A tyrosine sits at one edge of a mostly helical patch on a STAS domain-containing protein from Undibacterium, with greasy side chains beside it and an arginine further along. That patch is the target of a 93-residue minibinder.

Target: MSMQAANDLNVNSATAILQSGLVAIAAGSTDFDMSRYTVVDSVAVTVMLAWQRAAVAAGKTATFRGVQDNLRSLIALYGVTDLLALEDQERH

Starting binder: SKEEEKIRKFVRRIFLLVVDLLEEYGDTDVFEPFKEFHKAVVQGDKEDVIEAAKSLLKKAEKILKDNGNDEKIAKMLKDDKKYIEELEEEILN

Predicted structure:
Amino acid sequence: MSMQAANDLNVNSATAILQSGLVAIAAGSTDFDMSRYTVVDSVAVTVMLAWQRAAVAAGKTATFRGVQDNLRSLIALYGVTDLLALEDQERH
Amino acid sequence: SKEEEKIRKFVRRIFLLVVDLLEEYGDTDVFEPFKEFHKAVVQGDKEDVIEAAKSLLKKAEKILKDNGNDEKIAKMLKDDKKYIEELEEEILN
């Protein structure tokens, strides 16, 4: 677990992180490692949805690896689990 | 229960509105009322969820007025306001 604030996905970092992912999607990369985002708030789920929508618009699907329990709980809270391709079932 | 399902659907609708606002305007002004909405949802009082949603919708209307009236988002706002009215009648009855 990193102690660095650079791995926060929250209201203060959301816009920059969103744009970075949108650039990656436009370049064809739609696999997102979420394990680095250990300090999250409800805004994190909005970023994931925006990435998913951008990927779908490009004819692809965003996939999300390493989604931690706190973020998974937020996704479930807002009822959008069905809209996100989560691969945090670890290795099986 | 049907009330719990309607609240779940409503929470999802509000969340998707916030995503659309973020995508269209890149506006962080919606994040603060969204955090208050999140607190109400976590604490689980249905009336508090509805009141927080009303505040969020008012902010969203202001964003639309100030930045251009996106037709899709304006329709979402109208639909969500109607959903709130129906939900209040069912919960208060």
């Amino acid at each position: 677990m990193s102690m660095q604030a650079a791995n926060d996905l929250n209201v203060n970092s959301a816009t920059a992180i969103l744009q970075s992912g949108l650039v990656a999607i436009a370049a064809g990369s739609t696999d997102f490692d979420m394990s680095r985002y250990t300090v999250v708030d409800s805004v994190a789920v909005t970023v994931m949805l925006a990435w998913q929508r951008a990927a779908v618009a490009a004819g692809k699907t965003a996939t999300f690896r390493g989604v931690q329990d706190n973020l998974r709980s937020l996704i479930a809270l807002y009822g959008v689990t069905d809209l996100l391709a989560l691969e945090d079932q670890e290795r099986h | 229960s049907k009330e719990e399902e309607k609240i779940r659907k409503f929470v999802r609708r509000i969340f998707l509105l916030v995503v659309d606002l973020l995508e269209e305007y890149g506006d962080t002004d919606v994040f603060e009322p969204f955090k208050e909405f999140h607190k109400a949802v976590v604490q689980g009082d249905k009336e508090d969820v509805i009141e927080a949603a009303k505040s969020l919708l008012k902010k969203a209307e202001k964003i639309l007025k100030d930045n251009g009236n996106d037709e899709k988002i304006a329709k979402m706002l109208k639909d969500d306001k109607k959903y709130i009215e129906e939900l209040e009648e069912e919960i208060l009855n």

The binder's first helix lays Phe15 against the target's Tyr78 and its neighbors, and forms salt bridges to the target's Arg53 and Asp82. Its second helix adds Phe31, Phe34 and His38. Every structure and binding effect here is computed and would need checking by experiment.

## Asparagine at 22

What happens to binding in the p.Leu22Asn variant? Prediction: it likely stays put.

The binder's Leu22 rests on the target's Leu18, while asparagine finds no steady partner. That contact seems to contribute little, and the starting design remains the running best.

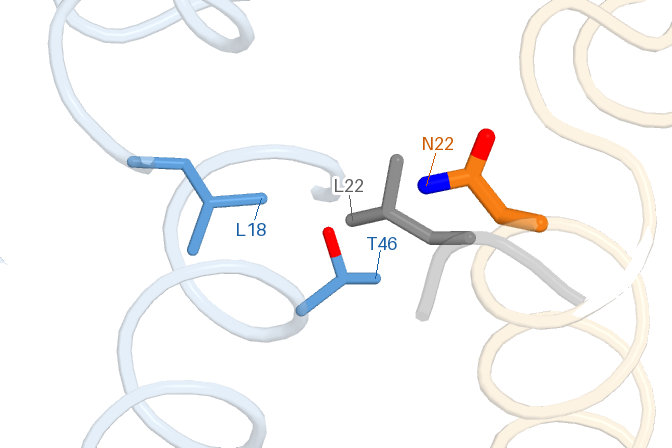
p.Leu22Asn near target Leu18 and Thr46, with the old side chain gray, the new one orange and target residues blue. Here and below, any dashes link polar atoms that lie close in one sampled model; the text goes by what most predictions agree on, which may be fewer bonds.

## Tyrosine at 15

Could p.Phe15Tyr cost the binder some grip? Prediction: yes, the grip loosens.

Tyrosine keeps the target's Thr46 and Tyr78 and reaches Ser42, but loses Val45, Leu49 and Val80. Its hydroxyl probably suits this greasy hollow poorly.

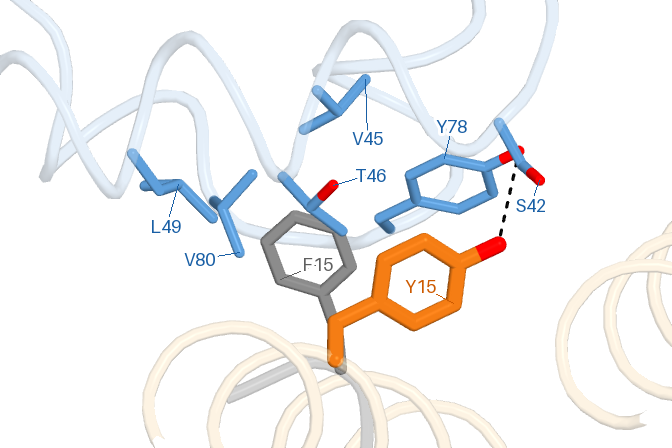
p.Phe15Tyr among target Val45, Thr46, Leu49, Tyr78 and Val80.

## Positions 11, 15 and 31

Is p.Val11Tyr/p.Phe15Trp/p.Phe31Ile bad news for binding? Prediction: yes, binding suffers badly.

No reliable bound arrangement emerges. The binder's Val11 and Phe15 both lean on the target's Tyr78, so enlarging them may crowd it, though no single mutation can be blamed.

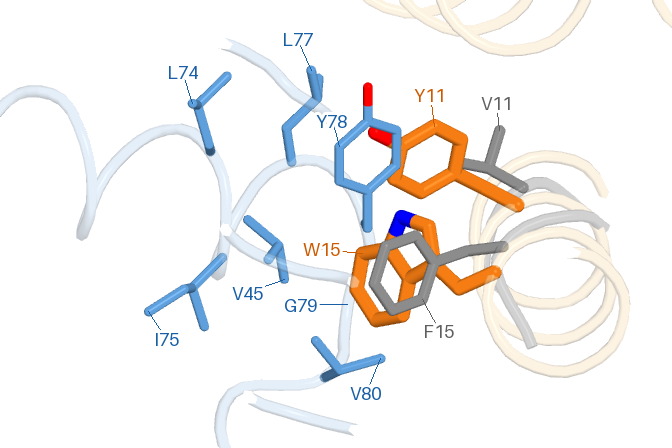
p.Phe15Trp and p.Val11Tyr overlaid on the earlier pose, near target Val45, Tyr78 and Val80.

## Aspartate at 31

Does p.Phe31Asp bind more tightly or more loosely than the running best? Prediction: neither; it binds about as well.

Phenylalanine covers the target's Val11, Ala14 and Val43, whereas aspartate only grazes Val11. A new contact between binder Phe37 and target Tyr78 may compensate. Phe31 stays.

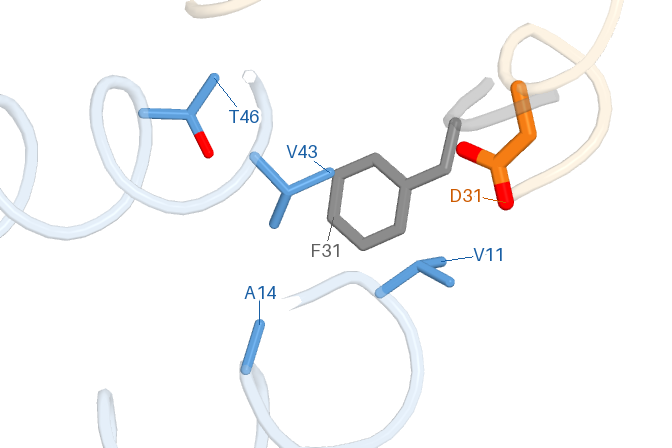
p.Phe31Asp beside target Val11, Ala14 and Val43.

## Phenylalanine at 22

If built, would p.Leu22Phe beat the running best at binding? Prediction: most likely, yes.

The ring keeps leucine's contact with the target's Leu18 and extends to Val47, plausibly burying more nonpolar surface. This variant becomes the running best.

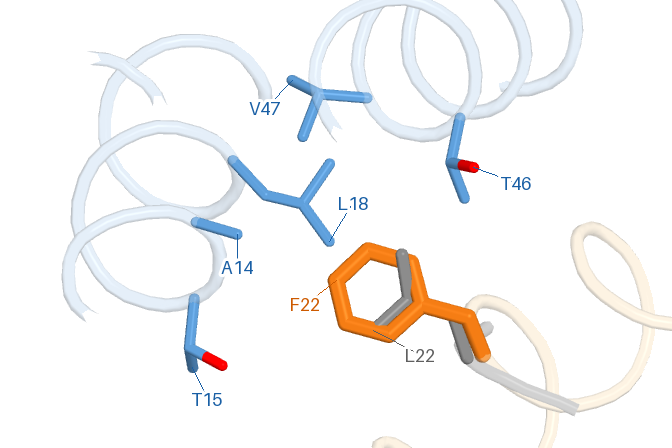
p.Leu22Phe with target Leu18 and Val47.

## Positions 16, 22 and 23

What happens to binding with p.Leu16Ala/p.Phe22Leu/p.Glu23Asn? Prediction: it likely drops sharply.

The binder's Leu22 gives up the target's Val47. Asn23 trades glutamate's salt bridge to target Arg53 for a hydrogen bond to the Ala50 backbone, and binder position 16 stays marginal. The losses may add up.

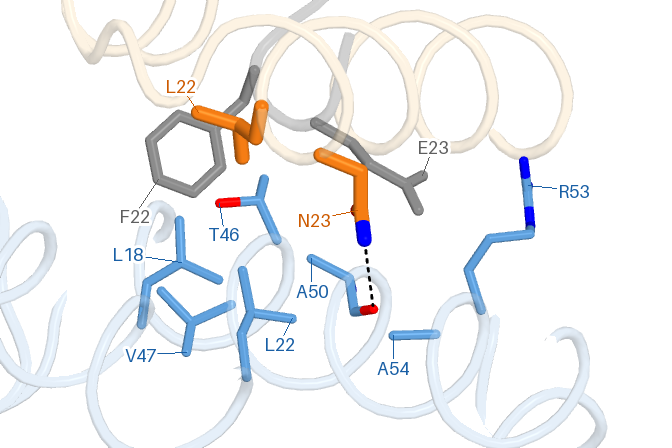
p.Phe22Leu and p.Glu23Asn near target Leu18, Val47, Ala50 and Arg53.

## Valine at 31

Could p.Phe31Val weaken the binder's hold? Prediction: yes, the hold loosens.

Valine touches the target's Val11 but falls short of Val43 and Thr46. Lost packing is an incomplete explanation, since aspartate loses packing too and is tolerated, albeit in the starting design.

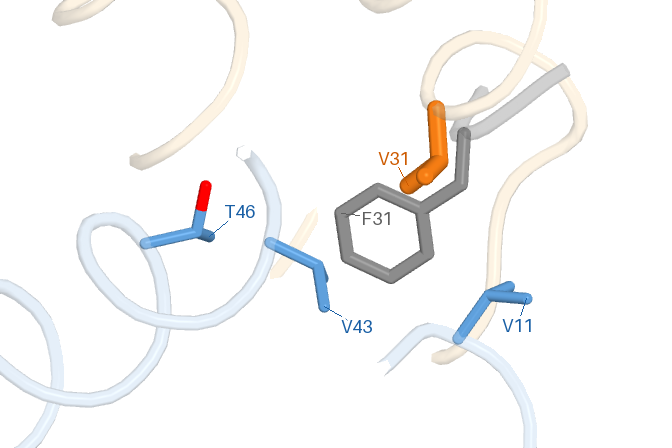
p.Phe31Val facing target Val11, Val43 and Thr46.

## Positions 20, 34 and 38

Does p.Asp20Trp/p.Phe34Ala/p.His38Tyr spell trouble? Prediction: yes, binding falls a long way.

The complex has no dependable pose. The mutations remove a salt bridge to the target's Arg53 and replace two residues that press on its Tyr78, and their effects cannot be separated.

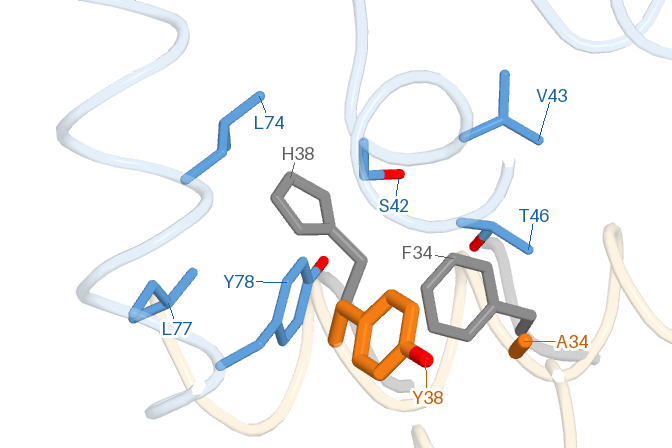
p.His38Tyr and p.Phe34Ala overlaid on the earlier pose, near target Ser42, Leu77 and Tyr78.

## Lysine at 23

Is p.Glu23Lys a tighter or looser binder than the running best? Prediction: looser.

Glutamate pairs with the target's Arg53, while lysine settles on its Ala50 and Ala54. Replacing an attraction with a positive charge near arginine is the likely cost.

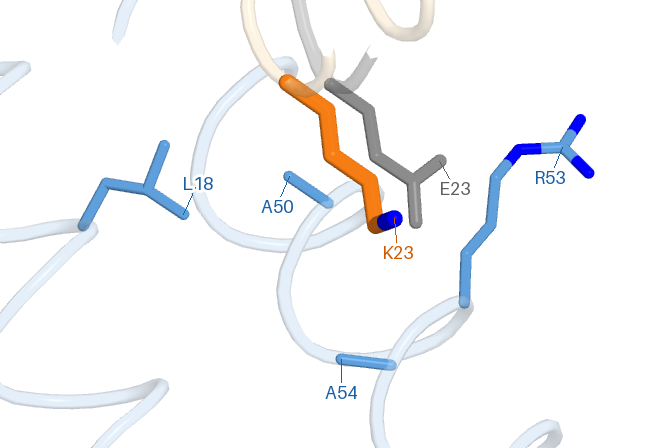
p.Glu23Lys near target Ala50, Arg53 and Ala54.

## Histidine at 34

Would p.Phe34His outdo the running best? Prediction: probably not; they would be even.

Histidine loses the target's Ser42 but still lies against Tyr78, which a smaller ring can apparently manage. Phe34 is kept.

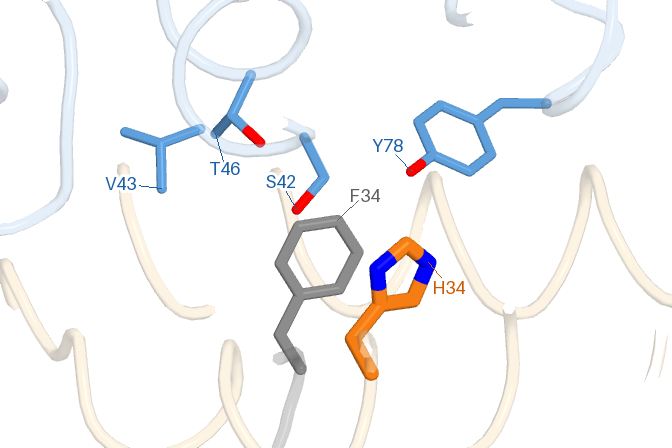
p.Phe34His with target Ser42 and Tyr78.

## Positions 12, 20 and 22

Where does binding go with p.Arg12Met/p.Asp20Glu/p.Phe22Tyr? Prediction: likely far down.

No trustworthy pose remains. Methionine cannot reproduce Arg12's salt bridge to the target's Asp82 or its hydrogen bond to the Gly79 backbone. That makes it a suspect, but the longer acid and the added hydroxyl could also matter.

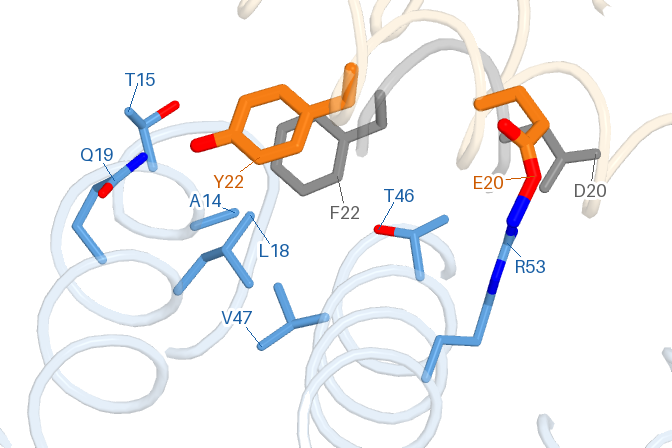
p.Phe22Tyr and p.Asp20Glu near target Leu18, Val47 and Arg53.

## Positions 16, 34 and 38

Could p.Leu16Met/p.Phe34Tyr/p.His38Asn cost some grip? Prediction: yes, a great deal.

The binder's Met16 settles on target Leu49, Tyr34 keeps target Ser42 and Tyr78, and Asn38 preserves the hydrogen bond to Tyr78. These contacts do not explain the drop.

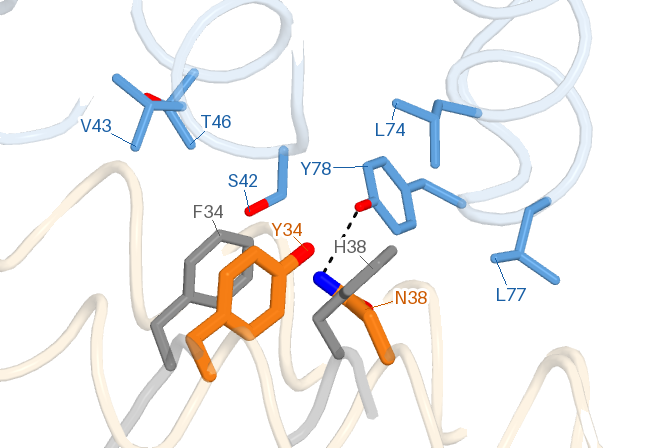
p.His38Asn and p.Phe34Tyr beside target Ser42 and Tyr78.

## Glutamate at 38

Is p.His38Glu bad news for binding? Prediction: no, good news: binding rises.

Histidine hydrogen-bonds to the target's Tyr78. Glutamate instead bonds to the side chain and backbone of its Ser42, while binder Phe37 moves onto Tyr78. These gains seem to outweigh the like charge of nearby target Asp41. This is the new running best.

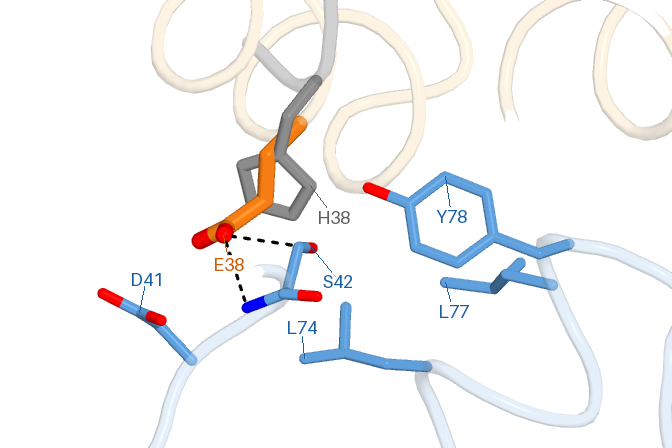
p.His38Glu among target Asp41, Ser42 and Tyr78.

## Proline at 19

Does p.Val19Pro bind more tightly or more loosely than the running best? Prediction: much more loosely.

Proline retains valine's contacts with the target's Thr46 and Leu49 but loses Arg53. Lacking a backbone amide hydrogen, it probably distorts the first helix, which would fit binder Phe22 slipping off target Val47.

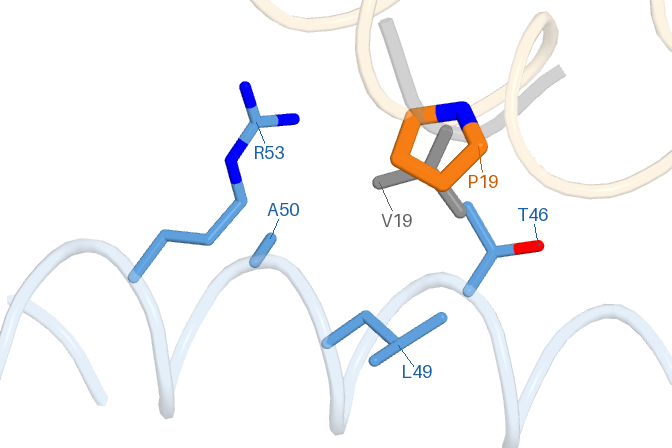
p.Val19Pro facing target Thr46, Leu49 and Arg53.

## Positions 15, 19 and 31

If made, would p.Phe15Tyr/p.Val19Trp/p.Phe31Trp bind better than the running best? Prediction: probably not; it would fall far short.

Contacts look plentiful: binder Tyr15 hydrogen-bonds to the target's Ser42 and Thr46, Trp19 keeps valine's partners, and Trp31 spreads wider. Yet Tyr15 loses target Val80, as it does when tried alone, and the combined bulk may strain the fit.

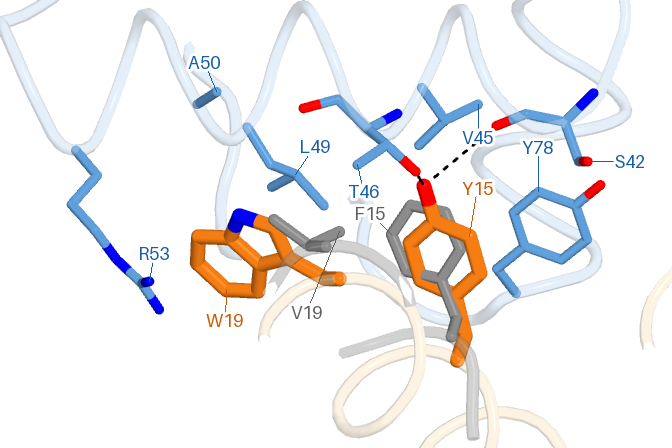
p.Phe15Tyr and p.Val19Trp near target Ser42, Thr46, Leu49 and Tyr78.

## Leucine at 38

What does p.Glu38Leu do to binding? Prediction: it likely falls steeply.

Leucine lies against the target's Leu77 and Tyr78 but cannot make glutamate's hydrogen bonds to Ser42. Binder Phe37 and Val41 also lose their target contacts. Polar bonding seems to suit this spot better than grease.

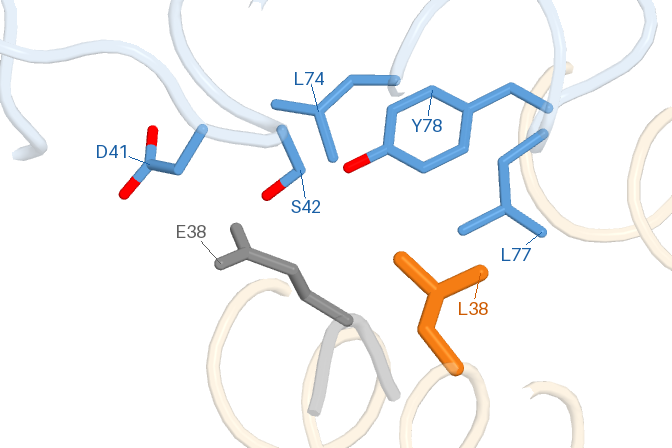
p.Glu38Leu near target Ser42, Leu77 and Tyr78.

## Positions 8, 19 and 23

Could p.Arg8Lys/p.Val19Ser/p.Glu23Leu loosen the binder's grip? Prediction: no, the grip tightens.

The binder's Ser19 gives up valine's contacts with target Leu49 and Arg53 but hydrogen-bonds to Thr46. Leu23 drops the Arg53 salt bridge and covers target Thr46 and Ala50. Neither residue at binder position 8 makes steady contact. A better fit around Thr46 is plausible, but the credit belongs to the set, which is carried forward.

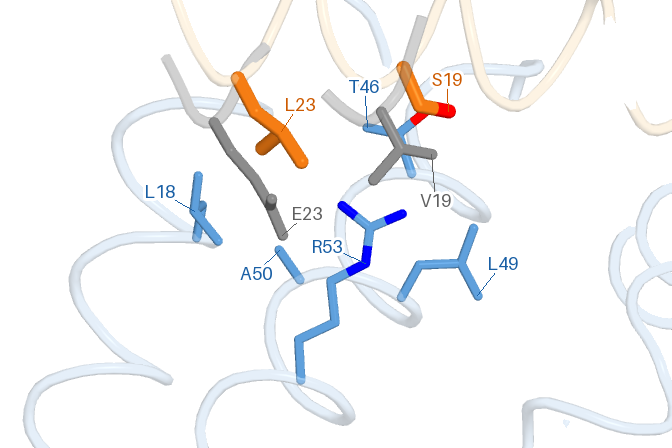
p.Val19Ser and p.Glu23Leu with target Thr46, Ala50 and Arg53.

## What the target wants

That last variant is the best overall. It carries p.Arg8Lys/p.Val19Ser/p.Leu22Phe/p.Glu23Leu/p.His38Glu and is predicted to bind far better than the start, with a confidently modelled interface.

Final binder: SKEEEKIKKFVRRIFLLVSDLFLEYGDTDVFEPFKEFEKAVVQGDKEDVIEAAKSLLKKAEKILKDNGNDEKIAKMLKDDKKYIEELEEEILN

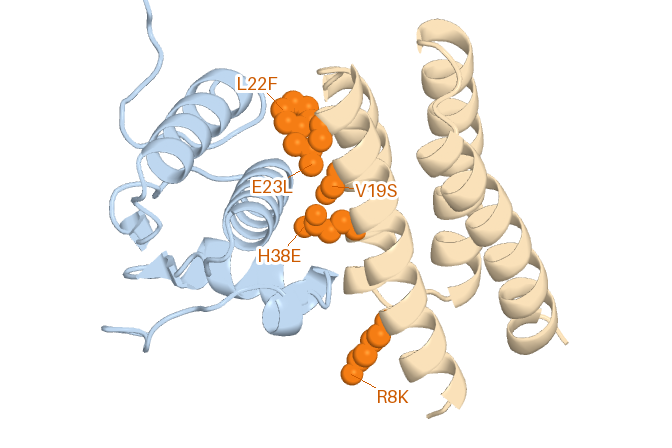
The final complex, with the target pale blue, the binder pale orange and side chains that differ from the start as orange spheres.

The predictions favor phenylalanine at binder position 15, nestled among the target's Val45, Leu49, Tyr78 and Val80, with binder Val11 and a ring at 34 also meeting Tyr78. Binder Arg12 and Asp20 keep their salt bridges to target Asp82 and Arg53, though neither is tested alone.

Position 22 does best with phenylalanine, which ends up on target Ala14 and Val43. Position 31 keeps its ring, with mixed evidence for needing it. Glutamate is favored at 38, where its hydrogen bond shifts to target Tyr78 in the final model. Serine at 19 and leucine at 23 work in combination around target Thr46.

The predictions argue against tyrosine at 15, proline at 19, lysine at 23, valine at 31, leucine at 38, and several bulky aromatic substitutions at once.